Target, a probable 2-phosphosulfolactate phosphatase from Paenibacillus: MQVDVIASVNEARAIELANRTVIVIDVLRATSTIITALAHGASGILPVETVQQAKQAARDGDITGGERNCKKIPGFDAGNSPFEYMGESVYGKRVVLTTSNGTRAIHKASKADVILAGAFLNASECARTAYQLRKDIAVLCAGTQDEFAFEDALCAGLIVAELFRLGRQEQEMRTNDLGSILVSAYRHHEGAIPEALLACSGGMRLAKLGYANDVEYCAGIDTVSVVPVWVQQMMLPFAT

Starting binder, a 112-residue nanobody (VHH): EVQLVESGGGLVQAGGSLRLSCVASGISIRNSLLAWYRQPPGNERDWVATIVNGLTVYADSVKGRFTVSRDNAKNTLYLQMNSLEPEDTATYYCWDGKRKIWGQGTLVTVSS

The site combined helical target residues, including His40, Phe83, Met86, Glu216 and Tyr217, with a loop running from Gly220 to Val226. The binder's CDR2 lay against the helices, while CDR1 and CDR3 made backbone hydrogen bonds to the loop. Numbering is sequential along each chain and follows no antibody scheme. All structures and outcomes were computed, by comparing modelled interfaces, and none was measured.

## Mutant 1: G54R+R99H+K100R

In the starting binder, Gly54 of CDR2 had no steady contact. In CDR3, Arg99 grazed target Ser225, and Lys100 rested on Ser225 and Val226. In our computational screen, G54R+R99H+K100R was predicted to strengthen binding greatly, and this mutant became the current lead.

Arg54 formed a salt bridge with target Glu216, Arg100 hydrogen-bonded to Ser225, and His99 made no steady contact. Pairing a positive side chain with that glutamate plausibly helped, though no substitution was tested alone.

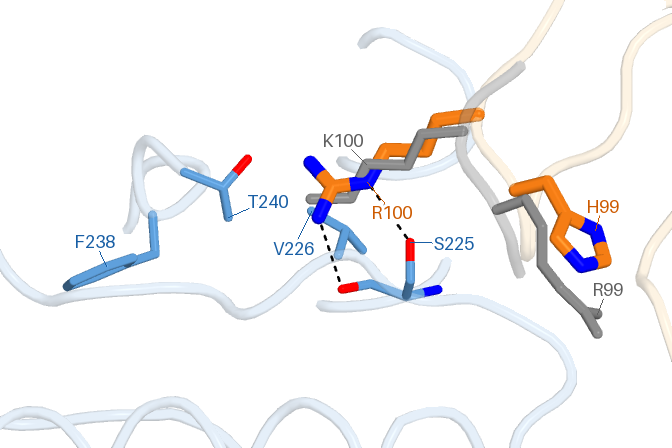
K100R and R99H near target Ser225 and Val226, with old side chains gray, new ones orange and target residues blue. Dashes in these pictures mark polar contacts in a single prediction; a bond that most other predictions lack is treated as absent in the text.

## Mutant 2: T50G+L55R

In CDR2, Thr50 hydrogen-bonded to target His40 and touched Met86, while Leu55 lay against Asn213, Glu216 and Tyr217. The computed annotation for T50G+L55R was strongly affinity-reducing, so both were dropped.

No reliable binding pose emerged. Glycine removed a hydroxyl and arginine put a charge on a partly aromatic surface, and either could have been responsible.

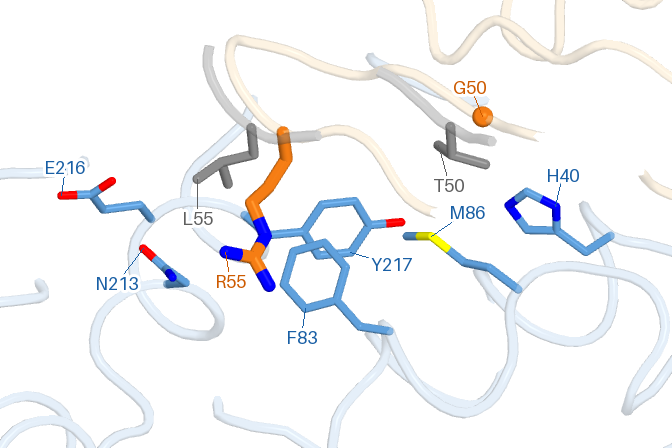
L55R and T50G with target His40, Phe83, Met86, Asn213, Glu216 and Tyr217.

## Mutant 3: V57I+A59H

Val57 of CDR2 sat on target Phe83 and Met86, and Ala59 just reached Glu88. Once V57I+A59H was in the sequence, predicted affinity was much lower, and the current lead stayed.

Ile57 kept only Phe83, His59 found no steady partner, and binder Thr50 lost its bond to target His40. The added bulk at either position may have displaced CDR2.

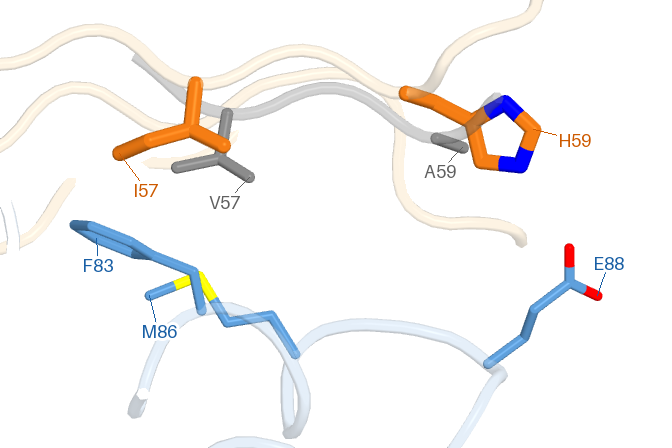
V57I and A59H beside target Phe83, Met86 and Glu88.

## Mutant 4: K98R+R100Y

Lys98 of CDR3 hydrogen-bonded to the backbone of target Asp222 and, through its own backbone, to Ser225. Arg100 also bonded to Ser225. The modelled verdict on K98R+R100Y was sharply reduced binding, and neither was kept.

Arg98 retained the Asp222 bond and made a backbone bond to target Thr223, while Tyr100 only brushed Ser225 and Val226. Both positions lost their bonds to Ser225, which may explain the decline.

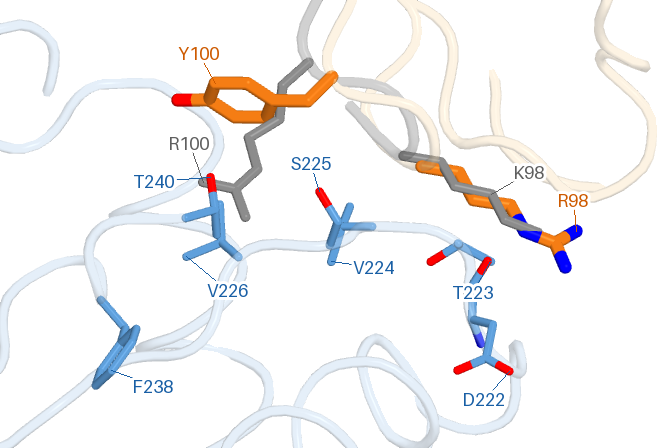
K98R and R100Y along target Asp222 to Val226.

## Mutant 5: G97N+K98Y

Gly97 of CDR3 paired backbone to backbone with target Ser225, next to Lys98 and its bonds to Asp222 and Ser225. The binder with G97N+K98Y was predicted to fall far short of the current lead and was set aside.

Asn97 bonded to the backbone of target Ala39 and touched Val224, while Tyr98 spread across Asp222 to Ser225. Despite these added contacts, the backbone pairing at 97 and the Asp222 bond were gone, suggesting that loop geometry mattered more than coverage.

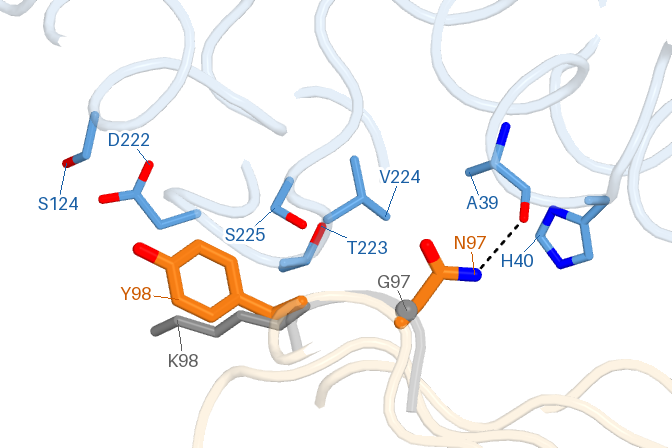
K98Y and G97N with target Ala39 and Asp222 to Ser225.

## Mutant 6: G97A+R100N

Binder Gly97 and Arg100 both hydrogen-bonded to target Ser225. In our computational screen, G97A+R100N was predicted to weaken binding, so the current lead was unchanged.

Ala97 preserved the backbone pairing and touched target Val224, but the shorter Asn100 hardly reached Ser225. The bonds from binder Thr50 to His40 and from Lys98 to Asp222 also disappeared. Either the extra methyl or the lost reach could have unsettled the interface.

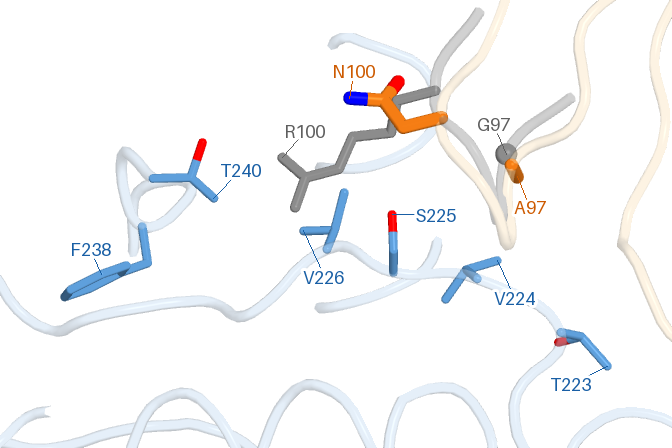
G97A and R100N beside target Thr223 to Val226.

## Mutant 7: G97V

Binder Gly97, whose backbone paired with target Ser225, was changed alone. The predicted annotation for G97V was strongly affinity-reducing, and glycine was retained.

The complex could not be modelled with confidence. A branched side chain probably had too little room near target Val224, or disfavored a backbone shape that glycine allows.

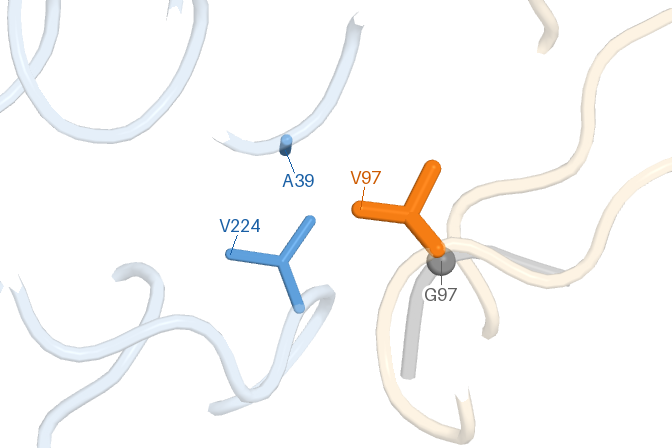
G97V laid onto the current lead's pose, with target Ala39 and Val224.

## Mutant 8: N31G+G97S+K98S

Asn31 of CDR1 lightly touched target Ile221, Asp222 and Thr223, while Gly97 and Lys98 held Ser225 and Asp222. With N31G+G97S+K98S in the sequence, computed affinity was much lower, and all three were discarded.

Gly31 grazed Asp222 and Thr223. Ser97 kept the backbone pairing and touched target Val224, and Ser98 bonded to the Asp222 and Thr223 backbones. These contacts did not explain the loss, although every replacement of Gly97 had now accompanied a predicted decline.

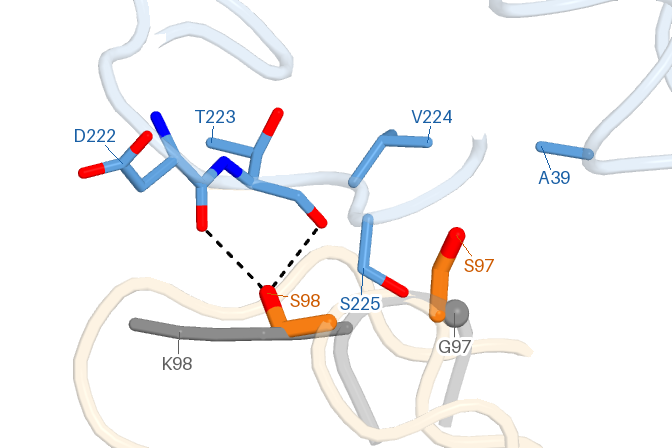
K98S and G97S with target Ala39 and Asp222 to Ser225.

## Mutant 9: N31A

Binder Asn31 made only glancing contact with target Ile221 to Thr223. The computed verdict on N31A was essentially unchanged binding, and it was not adopted.

Ala31 still brushed Asp222 and Thr223, and binder Arg54 lost its packing against target Glu216. The amide at this peripheral position apparently contributed little.

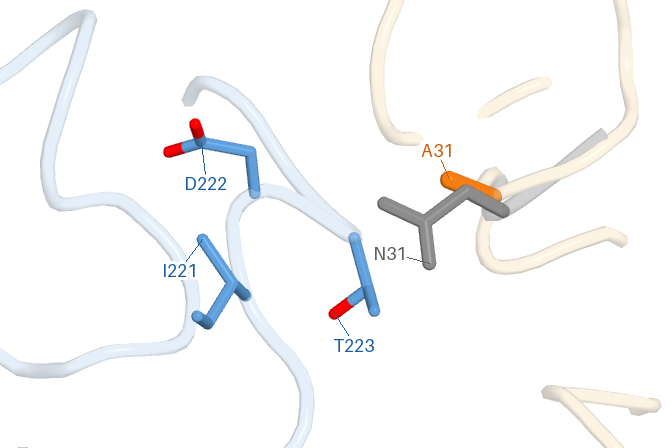
N31A beside target Ile221, Asp222 and Thr223.

## Mutant 10: L33Y+R100K

Leu33 of CDR1 nestled among target His40, Tyr217, Thr223 and Val224 and made a backbone bond to Thr223. Binder Arg100 bonded to Ser225. The binder with L33Y+R100K was predicted to underperform the current lead by a wide margin and went no further.

It had no dependable pose. Lys100 had been compatible with the starting complex, so crowding by Tyr33 seemed the likelier cause, although it was not isolated.

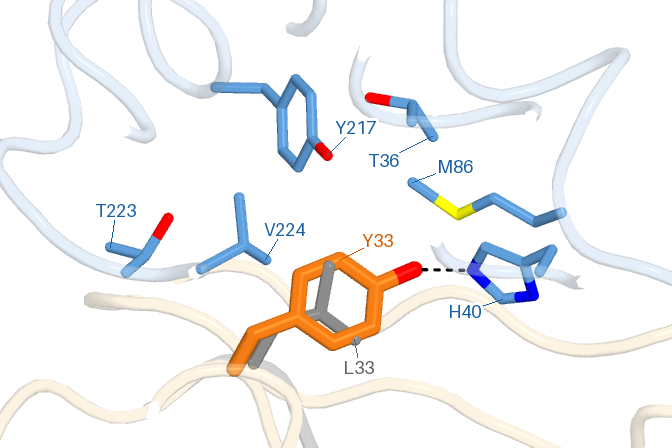
L33Y among target Thr36, His40, Met86, Tyr217, Thr223 and Val224.

## Mutant 11: L33N

Binder Leu33, in its pocket of target His40, Tyr217, Thr223 and Val224, was replaced alone. In our computational screen, L33N was predicted to leave binding about the same, and leucine stayed.

Asn33 kept the Thr223 backbone bond and packed against Thr223 and Val224, but lost Tyr217. Target His40 now hydrogen-bonded to binder Asn33 and Tyr37 instead of Thr50. A polar residue of similar size seemed to trade some packing for hydrogen bonding at little cost.

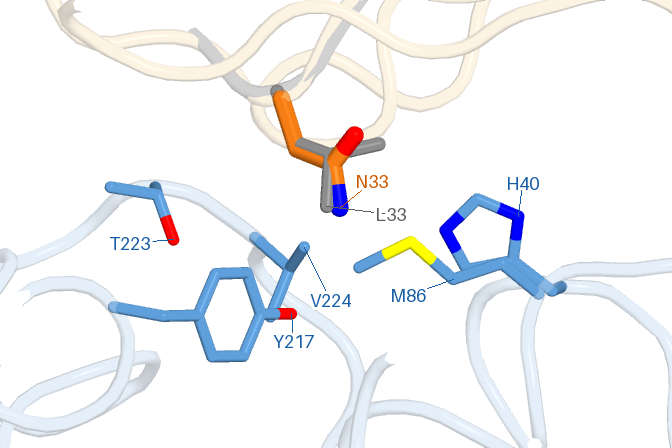
L33N with target His40, Met86, Tyr217, Thr223 and Val224.

## Mutant 12: L33G+V52A

Binder Leu33 and Val52 of CDR2 both leaned on target Tyr217 and Thr223, with Leu33 also covering His40 and Val224. The modelled annotation for L33G+V52A was strongly affinity-reducing, and the pair was dropped.

Gly33 retained only its backbone bond, and Ala52 touched only Tyr217. Binder Thr50 and Lys98 also lost their bonds to target His40 and Asp222. Shrinking both residues probably left the middle of the interface underfilled.

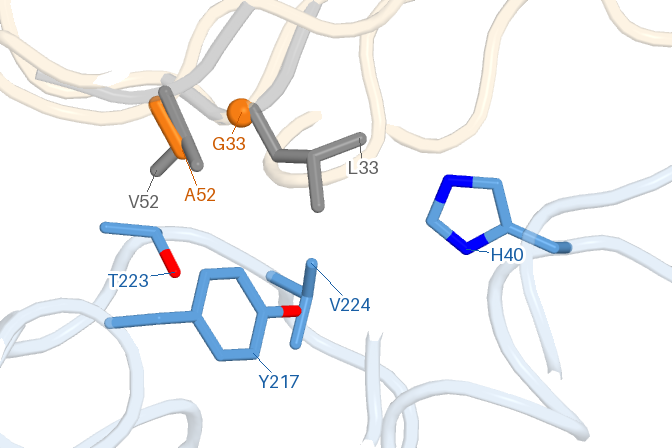
L33G and V52A with target His40, Tyr217, Thr223 and Val224.

## Mutant 13: N53L+V57A

In CDR2, Asn53 skimmed target Gly220, and Val57 rested on Phe83 and Met86. Once N53L+V57A was in the sequence, predicted affinity was higher, and this mutant became the current lead.

Leu53 still only skimmed Gly220, and Ala57 kept Phe83. Binder framework residue Tyr37 gained a hydrogen bond to the backbone of target His40 and packed against Tyr91. A smaller residue at 57 may have let the framework settle closer, which would fit mutant 3, but Leu53 could also have contributed.

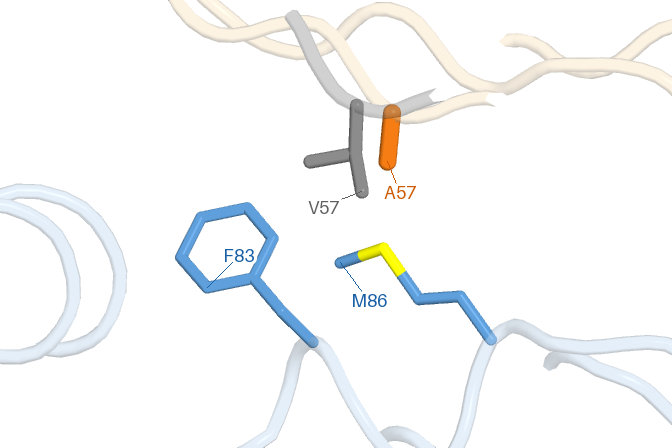
V57A beside target Phe83 and Met86.

## Mutant 14: L55I

In the current lead, binder Leu55 touched target Phe83, Asn213, Glu216 and Tyr217. The predicted verdict on L55I was greatly reduced binding, so it was not kept.

Ile55 lost Asn213 but held the other contacts. Because the two residues are equal in size and similarly hydrophobic, shape was the likely issue: isoleucine branches nearer the backbone and may have fitted this surface poorly.

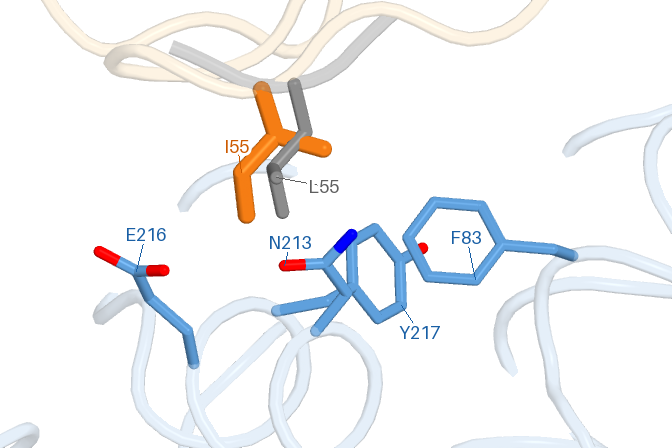
L55I against target Phe83, Asn213, Glu216 and Tyr217.

## Mutant 15: L55F

The substitution again fell on binder Leu55, which lay on target Phe83, Asn213, Glu216 and Tyr217. The binder with L55F was predicted to outbind the current lead and replaced it.

Phe55 kept all of these partners. Binder Arg54 gained a hydrogen bond to target Asn213, and Leu53 and Lys98 packed against Thr223, while Leu33 lost its packing on Tyr217 and Thr223. A flat, nonpolar ring probably suited the aromatic Phe83 and Tyr217 without branching near the backbone.

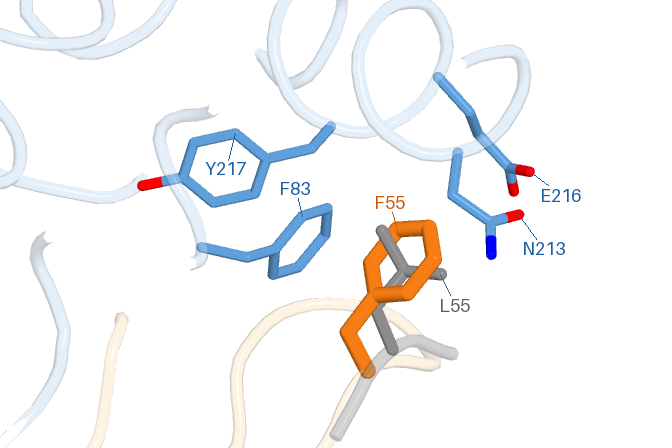
L55F against target Phe83, Asn213, Glu216 and Tyr217.

## Mutant 16: F55Y

Binder Phe55 covered target Phe83, Asn213, Glu216 and Tyr217. In our computational screen, F55Y was predicted to weaken binding, and phenylalanine was retained.

Tyr55 kept the same partners and added a hydrogen bond to Glu216, but binder Arg54 stopped packing against that glutamate. The hydroxyl may have competed with Arg54, or cost more to strip of water than its bond repaid.

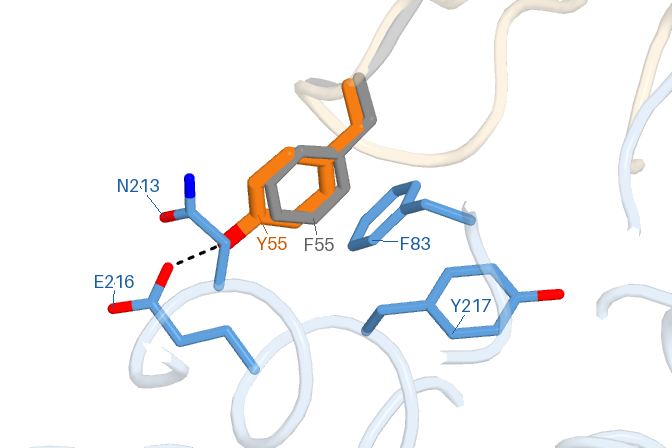
F55Y against target Phe83, Asn213, Glu216 and Tyr217.

## Final design and target preferences

The best design was mutant 15, carrying N53L+G54R+L55F+V57A+R99H+K100R. It had a confidently modelled interface and was predicted to bind far better than the starting binder.

Final sequence: EVQLVESGGGLVQAGGSLRLSCVASGISIRNSLLAWYRQPPGNERDWVATIVLRFTAYADSVKGRFTVSRDNAKNTLYLQMNSLEPEDTATYYCWDGKHRIWGQGTLVTVSS

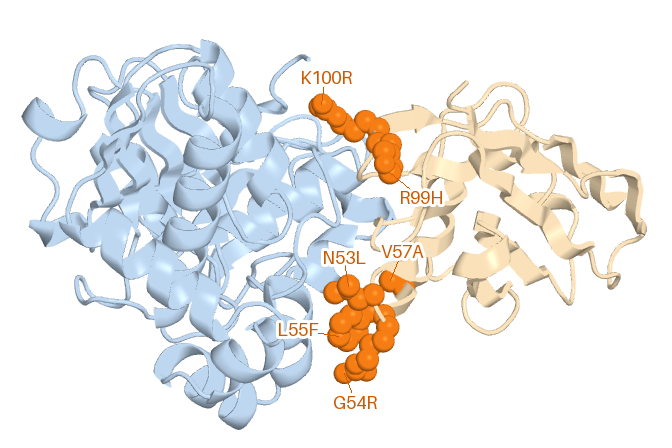
The whole final complex, with the target pale blue, the binder pale orange and side chains that differ from the start as orange spheres.

Against the target's helices, the predictions favored a nonpolar ring at binder position 55, over Phe83 and Tyr217, with isoleucine and tyrosine best avoided. Arginine at 54, paired with target Glu216, and a small residue at 57 also appeared favorable, though both arrived with other substitutions. Target His40 was held by hydrogen bonds from binder Thr50 and Tyr37.

In the middle, the predictions favored medium-sized side chains: leucine or asparagine at binder position 33, and valine at 52. Mutants that enlarged 33 to tyrosine or shrank both positions fared poorly, whereas 31 tolerated alanine.

Along the target's Asp222 to Ser225 loop, the predictions favored intact backbone pairing, with glycine at binder position 97 and the long, basic Lys98 and Arg100. Gly97 had the firmest support, since the others were only changed in combination. Side chains at 97 were best avoided, even when they added contacts.